# Side-chain replacements in a minibinder against an AcrR family regulator

The target, a DNA-binding transcriptional regulator of the AcrR family: MARPTVYDSELRQRLIETTANLMAEQGPSRVALRDVAAAANTSTTAVYSLFGGKSQLLTAVVDDAFRSFGDSQRAASPGGLAALGKAYRQWALEHPAFYTLMFGSTAAQIPCEPSPDASSNAIQPLYEAVAKALAAAGSEESVPLVAATIWGQVHGLVSLELADVPGTDWAAAYETALRAIERTYPV

The starting design, a 90-residue minibinder: SNVQSASVRLAQRLIRKIMAGENPVQAMLDYINEFIAFLEASTEPGAYEQYQFFKKVRAKVSKYIGVELSKAEVEALLNDILDVLEKYDQ

Modelled complex:
Amino acid sequence: MARPTVYDSELRQRLIETTANLMAEQGPSRVALRDVAAAANTSTTAVYSLFGGKSQLLTAVVDDAFRSFGDSQRAASPGGLAALGKAYRQWALEHPAFYTLMFGSTAAQIPCEPSPDASSNAIQPLYEAVAKALAAAGSEESVPLVAATIWGQVHGLVSLELADVPGTDWAAAYETALRAIERTYPV
Amino acid sequence: SNVQSASVRLAQRLIRKIMAGENPVQAMLDYINEFIAFLEASTEPGAYEQYQFFKKVRAKVSKYIGVELSKAEVEALLNDILDVLEKYDQ
Repeated sequence: MARPTVYDSELRQRLIETTANLMAEQGPSRVALRDVAAAANTSTTAVYSLFGGKSQLLTAVVDDAFRSFGDSQRAASPGGLAALGKAYRQWALEHPAFYTLMFGSTAAQIPCEPSPDASSNAIQPLYEAVAKALAAAGSEESVPLVAATIWGQVHGLVSLELADVPGTDWAAAYETALRAIERTYPV
Repeated sequence: SNVQSASVRLAQRLIRKIMAGENPVQAMLDYINEFIAFLEASTEPGAYEQYQFFKKVRAKVSKYIGVELSKAEVEALLNDILDVLEKYDQ
């Protein structure tokens, strides 16, 4: 008997989120499909039906994380670098498990990579905003290098905030960094 | 890998056949025999060990030829197959 499409989509998303949380808590290599299925109130048969197996599920988790991040960045892109930076922090605070899997220390431990489309679409709004700012300034600086510098700054600040490192108002530090970026690369 | 790609397609086909109401024991044996043949031809690491586990699962499933199984019994046998697949899914 065929299942309804809405039910499959809801179950698929629940499995992705459950798996992301388990990967972030236990590490990707320690995630077992029976634990994912139990946590999602379903069966390992459902995982195979929807994804095809464990590595396909892990790939879908990584793809979904990059797509969700890319959607947030694309929505913010009309506002330039400042809006991209605000959306970056907002997304990371709303999705700490995905953020850790994409950019944290466990990213290299995941046995699969996101699809080329998912990863490229995630980065493209930053590259476009940097290229626009450099062109407006008549600058000959490298777009990839400037983008990497901006990304390193926001990644470092968000990572410290997520780690709850004491002694700093990380929200205020982040806004300070965004103002500095805006002064350096005005649109 | 070639082994992983084959296991995905064959497992999804098996599940679809069982959900469509085909004879579950026969569908499982058809799957197991086809995958054993693929594993025998493979030189990938772990294929021989996986082949040995699937031979054990085949022996268990074969005991039910001609037997009508409950849904719970079908699920238990299907889980035996899927557990082997997960063990070697990297």

The site on the target was largely helical, taking in Leu33, Arg34, Thr44, Thr45, Tyr48 to Phe51 and Lys54 to Gln56. Loops supplied the rest, including Tyr7, Gly52, Gly53 and Pro111. All structures and changes in binding described here were predicted by computer, and none was measured. Each round made one replacement in the best design so far and was judged against it.

## Round 1: A11V

With A11V, in the binder's first helix, predicted affinity was far higher. The starting design could not be placed reliably on the target, whereas the variant took up a defined position with its Val11 against the target's Tyr48. Valine has two more methyl groups than alanine, and they probably filled space beside the aromatic ring. A11V was carried forward.

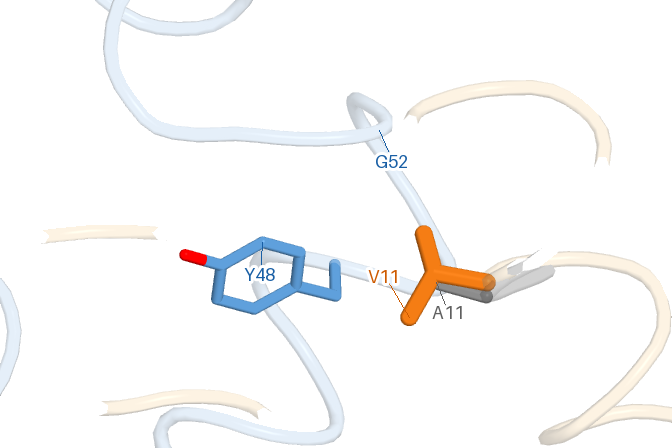
A11V with the target's Tyr48 and Gly52, showing the old side chain in gray, the new one in orange and target residues in blue. Dashes in these pictures mark polar contacts in a single prediction; the description keeps to bonds found in a majority of the models.

## Round 2: Q90T

Q90T, at the binder's last residue, left predicted affinity about the same. Gln90 had rested against the target's Pro111, which the shorter threonine only grazed. A hydrogen bond from the binder's Asn79 to the target's Thr44 also disappeared, so neither contact seemed to contribute much. Gln90 stayed.

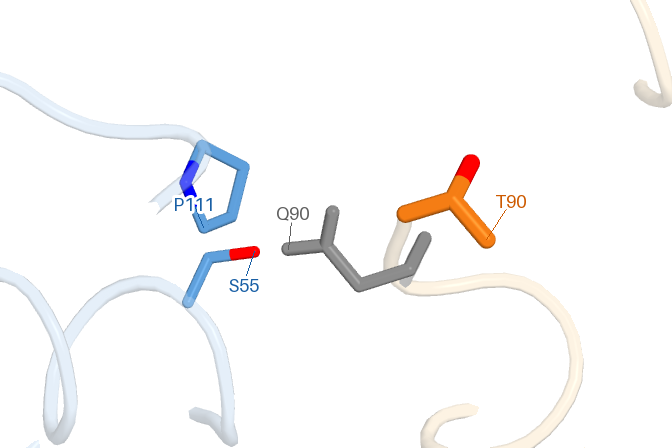
Q90T with the target's Ser55 and Pro111.

## Round 3: Q12A

Q12A, in helix 1, was predicted to diminish binding greatly. The binder's Gln12 had hydrogen-bonded to the target backbone at Tyr48 and Ser49 while lying against Gly52. With alanine, no dependable model of the complex emerged. A methyl side chain cannot form such bonds, which suggests that the glutamine amide had helped anchor the helix. The replacement was dropped.

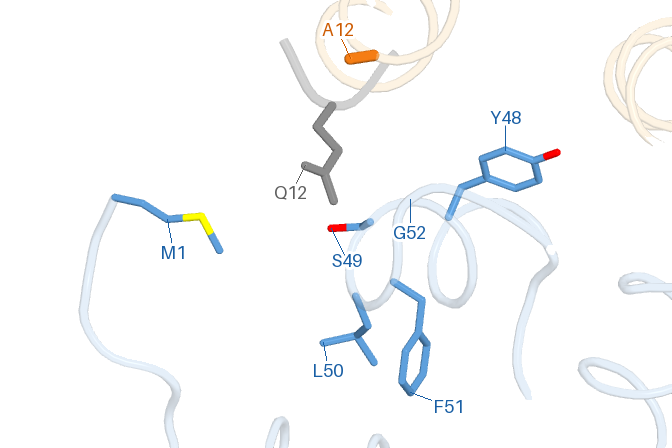
Q12A with the target's Met1 and the stretch from Tyr48 to Gly52.

## Round 4: D83H

Predicted affinity was lower after D83H, in helix 4. Neither aspartate nor histidine kept a lasting contact with the target, although the binder's Glu86 stopped leaning on the target's Lys54. Losing a negative charge in the neighborhood of the target's Arg34 may have been unfavorable, but no direct contact confirmed this. The binder kept Asp83.

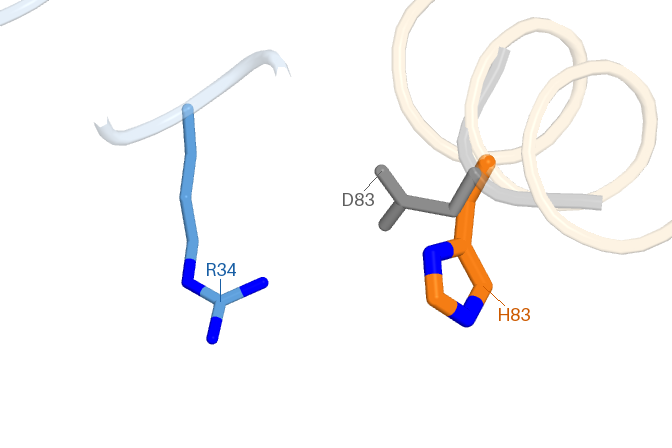
D83H with the target's Arg34.

## Round 5: E86Y

E86Y, also in helix 4, gave a far lower predicted affinity. The binder's Glu86 had lain against the target's Leu33 and Lys54 and hydrogen-bonded to the Leu33 backbone, while its own backbone bonded to the target's Tyr48. The tyrosine variant had no clear position on the target. A carboxylate is a good partner for a backbone NH, and a bulky ring probably could not fit in its place. Tyrosine was rejected.

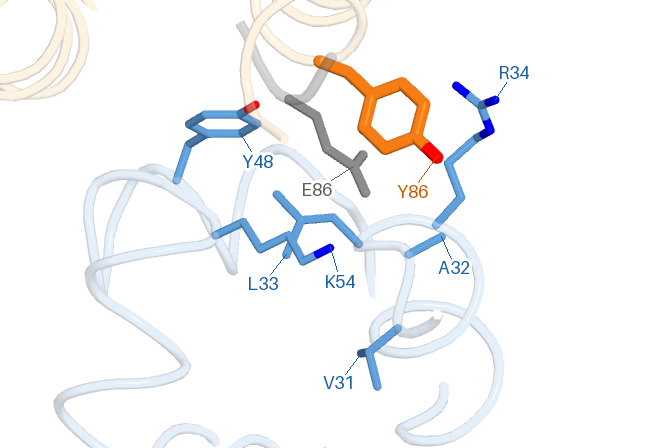
E86Y with the target's Val31 to Arg34, Tyr48 and Lys54.

## Round 6: D89E

In the binder's C-terminal tail, D89E was predicted to diminish binding. Asp89 had nestled against the target's Lys54 and Ser55, hydrogen-bonding to the backbone of both and to the serine side chain. Glutamate kept the backbone bonds but lost the side-chain bond, and lay against the target's Gly53 and Lys54. The binder's Asn79 also let go of the target's Thr44. Since the charge was unchanged, the extra methylene was the likely problem, and Asp89 remained.

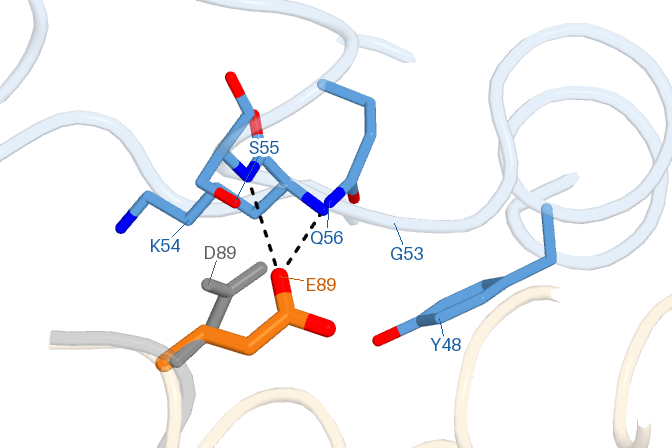
D89E with the target's Tyr48 and Gly53 to Gln56.

## Round 7: D89T

With D89T at the same position, predicted affinity was lower. Threonine made none of aspartate's hydrogen bonds to the target's Lys54 and Ser55, and merely brushed Lys54. Together with the previous round, this suggested that the position needed both a carboxylate and a short reach. Threonine was not kept.

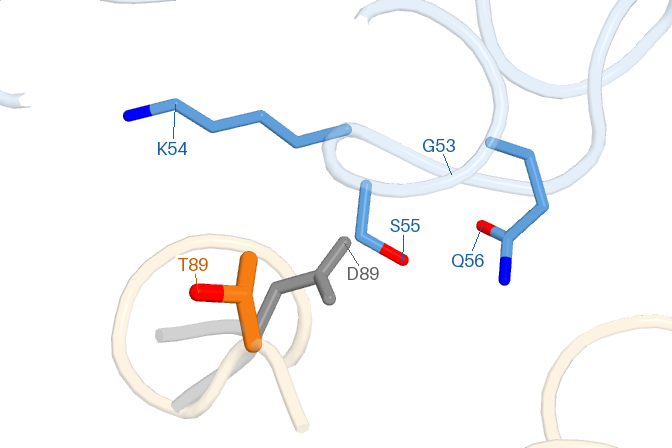
D89T with the target's Gly53, Lys54, Ser55 and Gln56.

## Round 8: Q4L

Near the start of helix 1, Q4L lowered predicted affinity. The binder's Gln4 had formed a hydrogen bond with the target's Ser55, whereas leucine only skimmed that residue and its neighbor Gln56. The binder's Glu86 also lost contact with the target's Lys54. Leucine apparently gave up a polar interaction without burying enough surface to compensate, so Gln4 stayed.

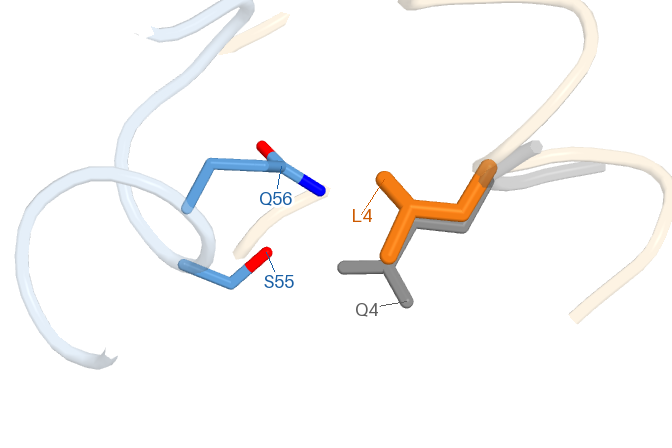
Q4L with the target's Ser55 and Gln56.

## Round 9: Q90Y

Predicted affinity was essentially unchanged by Q90Y. In place of glutamine's contact with the target's Pro111, the binder's Tyr90 used its backbone to hydrogen-bond to the target's Tyr48 and to the backbone of Lys54. Next door, the binder's Asp89 lost its bonds to the target backbone at Lys54 and Ser55, along with its packing against Lys54. The tail seemed to have traded one hold for another of similar value. Q90Y was not carried forward.

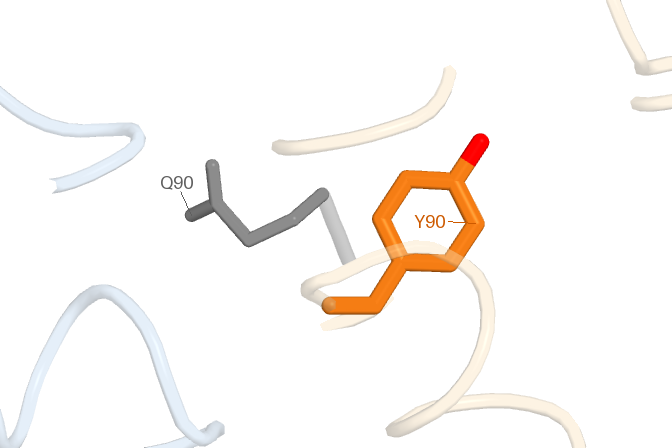
Q90Y, with the old binder laid onto the new pose and no target residue near enough to be drawn.

## Round 10: L78N

L78N, in helix 4, was predicted to diminish binding sharply. The binder's Leu78 had touched the target's Thr45, and with asparagine the arrangement of the complex became uncertain. Asparagine is polar and a much poorer helix former than leucine, so it may have disturbed the binder's own structure as well as that contact. Leu78 was retained.

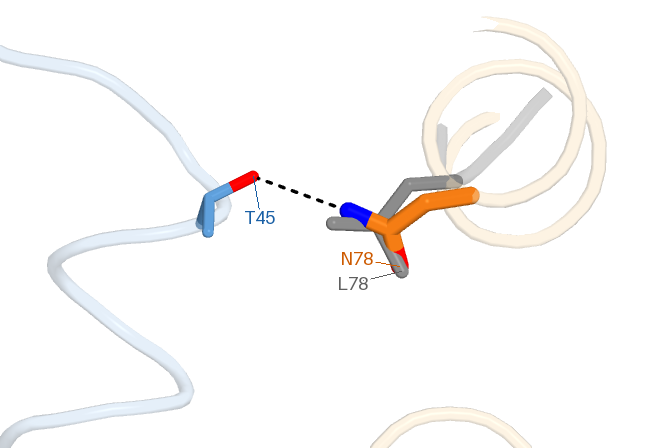
L78N with the target's Thr45.

## Round 11: R16E

R16E reversed a charge in helix 1, and predicted affinity held about level. Neither side chain engaged the target consistently, which probably explains why so drastic a chemical change was tolerated. The binder's Met19 gained a contact with the target's Tyr7, without evident benefit. The best design so far kept Arg16.

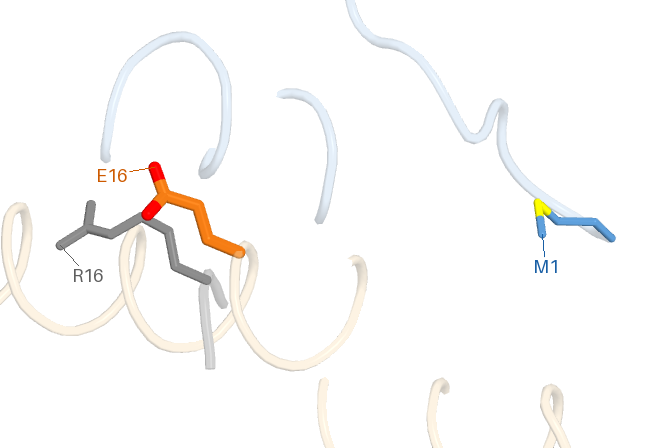
R16E with the target's Met1.

## Round 12: E86M

Back in helix 4, E86M gave a lower predicted affinity. Methionine lay against the target's Arg34, Thr44 and Tyr48, giving up glutamate's contacts with Leu33 and Lys54. The binder's Asp89 gained a hydrogen bond to the target's Tyr48, but its Leu78 lost contact with the target's Thr45, its Asn79 lost the bond to Thr44, and its Leu82 lost a backbone bond to Tyr48. Flexible methionine seemed easier to accommodate than tyrosine, yet its hydrophobic contacts did not make up for the carboxylate. It was set aside.

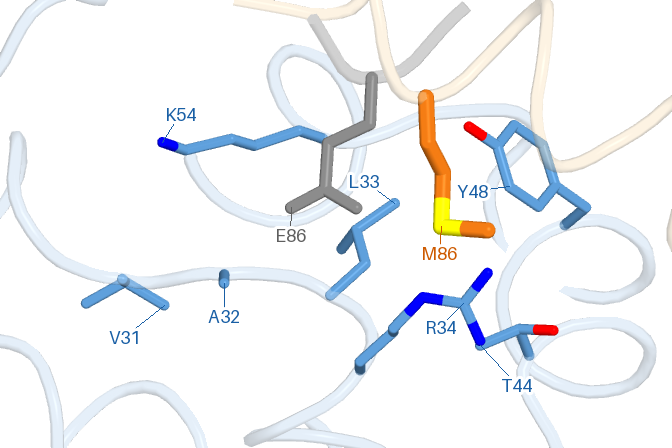
E86M with the target's Val31 to Arg34, Thr44, Tyr48 and Lys54.

## Round 13: L82I

After L82I, in helix 4, predicted affinity was far lower. The binder's Leu82 had pressed against the target's Thr45 and Tyr48, with its backbone hydrogen-bonded to Tyr48. The isoleucine variant could not be positioned with any certainty. These side chains are isomers, so shape was the likely cause: isoleucine branches right beside the backbone, where it may have crowded a close approach to the target. Leu82 stayed.

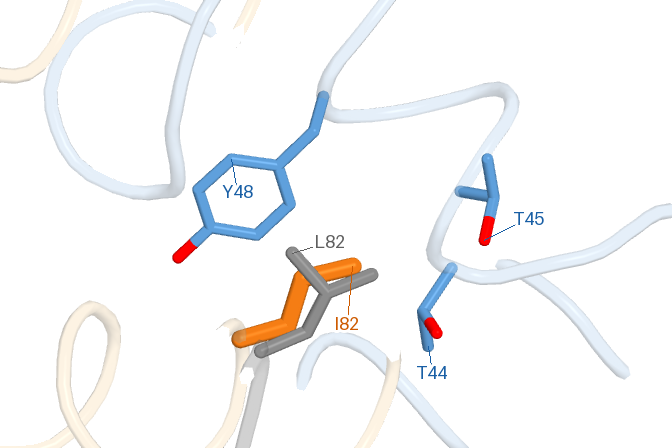
L82I with the target's Thr44, Thr45 and Tyr48.

## Round 14: E75W

E75W, earlier in helix 4, was predicted to diminish binding. The binder's Glu75 had no persistent target contact in this design, and tryptophan made only a glancing one with the target's Thr45. Meanwhile the binder's Leu78, Asn79 and Glu86 lost their respective contacts with the target's Thr45, Thr44 and Lys54. The large ring may have nudged the whole helix, and it was not kept.

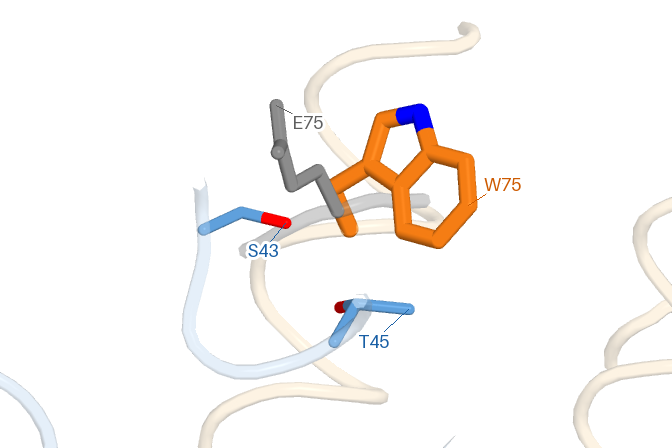
E75W with the target's Ser43 and Thr45.

## Round 15: E86S

Predicted affinity fell steeply with E86S. The binder's backbone at this position still bonded to the target's Tyr48, but the side-chain contacts with Leu33 and Lys54 were gone. Elsewhere, the binder's Gln12 and Leu82 lost hydrogen bonds to the target's Tyr48, as did its Asn79 to Thr44. Serine was presumably too short to reach the target backbone at Leu33. Glu86 stayed, having outperformed an aromatic, a flexible hydrophobic and a small polar side chain.

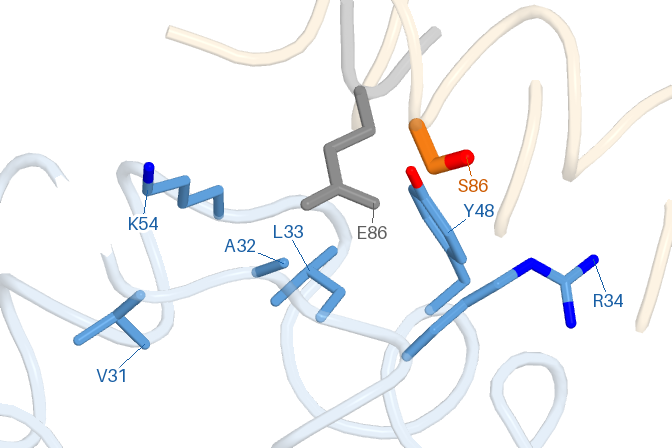
E86S with the target's Val31 to Arg34, Tyr48 and Lys54.

## Round 16: Q12H

With Q12H in helix 1, predicted affinity was much lower. Where the binder's Gln12 had bonded to the target backbone at Tyr48 and Ser49, histidine left the binder without a well-defined placement. Histidine can form hydrogen bonds, but its rigid ring probably could not present them as the amide had. Along with Q12A, this pointed to a need for glutamine's particular reach and geometry, and Gln12 was retained.

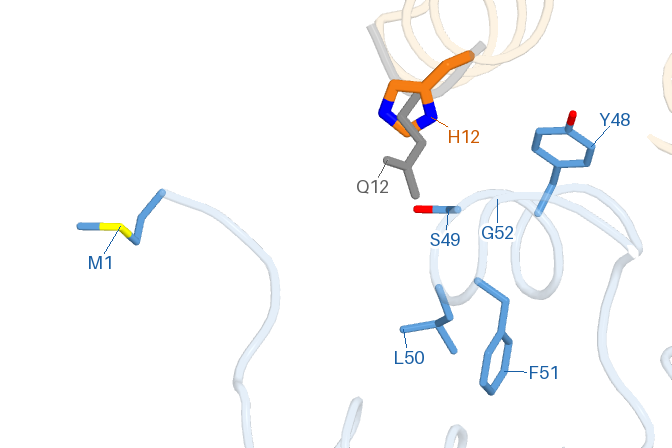
Q12H with the target's Met1 and Tyr48 to Gly52.

## Round 17: L82F

L82F, in helix 4, was predicted to boost binding. Phenylalanine preserved leucine's contacts with the target's Thr45 and Tyr48, including the bond from the binder's backbone, and also reached the target's Thr44. The binder's Leu78 lost contact with the target's Thr45, and its Asn79 no longer bonded to Thr44. The broad ring apparently covered this patch well enough to outweigh those losses, and unlike isoleucine it does not branch beside the backbone. L82F joined A11V in the best design so far.

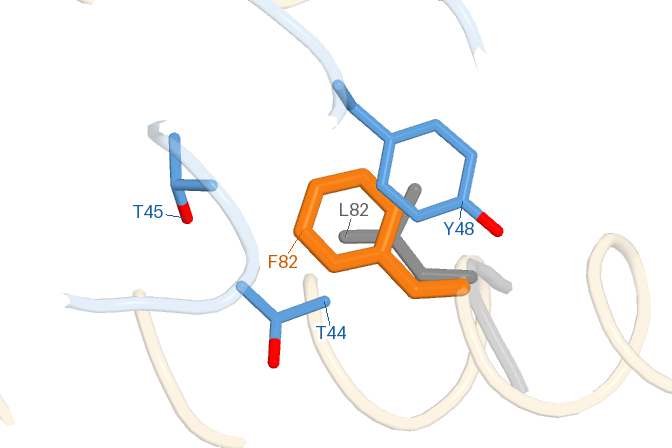
L82F with the target's Thr44, Thr45 and Tyr48.

## Round 18: I18Q

I18Q, in helix 1, left predicted affinity far lower. The binder's Ile18 had made no regular contact with the target, yet the glutamine variant yielded no trustworthy complex. The interface contacts did not explain this, though isoleucine may have supported the binder's own hydrophobic packing. The replacement was discarded.

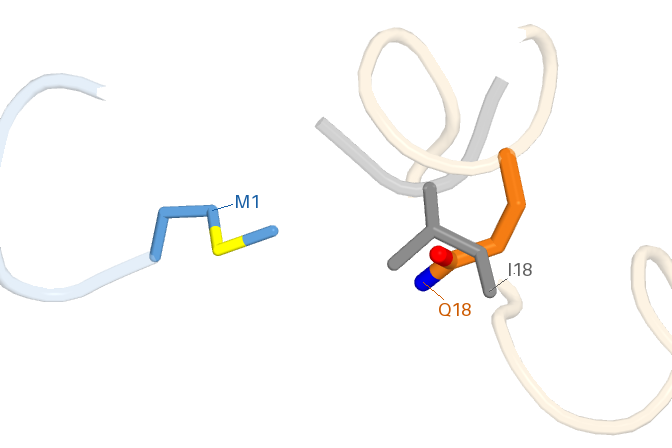
I18Q with the target's Met1, the variant laid onto the earlier design's pose.

## The final design

The best design overall came from round 17 and carried A11V and L82F. Its predicted affinity was far higher than that of the start, and its interface was modelled with confidence.

Its sequence: SNVQSASVRLVQRLIRKIMAGENPVQAMLDYINEFIAFLEASTEPGAYEQYQFFKKVRAKVSKYIGVELSKAEVEALLNDIFDVLEKYDQ

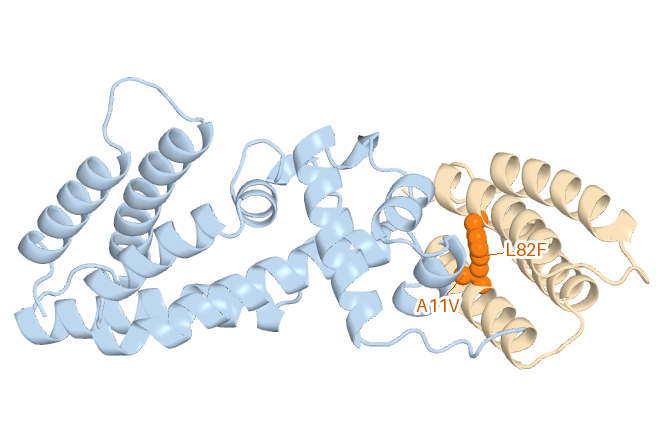
The final complex, with the target in pale blue, the binder in pale orange and the side chains that differ from the start as orange spheres.

## What this target wants from a binder

The predictions favored hydrophobic side chains around the target's Tyr48, supplied by the binder's Val11 and Ile15 in helix 1 and Phe82 and Leu85 in helix 4. Size and shape both counted. Valine did far better than alanine at binder position 11, while at 82 phenylalanine beat leucine and isoleucine fell far behind.

Around that center, they favored polar side chains of a length that reached the target's backbone: the binder's Gln12 for Tyr48 and Ser49, its Glu86 for Leu33, and its Asp89 for Lys54 and Ser55. In the final model Glu86 also formed a salt bridge with the target's Lys54, and the binder's Gln4 and Glu75 hydrogen-bonded to the target's Ser55 and Thr45, respectively.

Binder positions 16 and 90 tolerated the replacements tried. The predictions argued against resizing the polar anchors or trading them for hydrophobic side chains, and against tryptophan at 75 or histidine at 83. They also strongly disfavored the polar replacements of the binder's Ile18 and Leu78, even though neither residue was part of the final interface.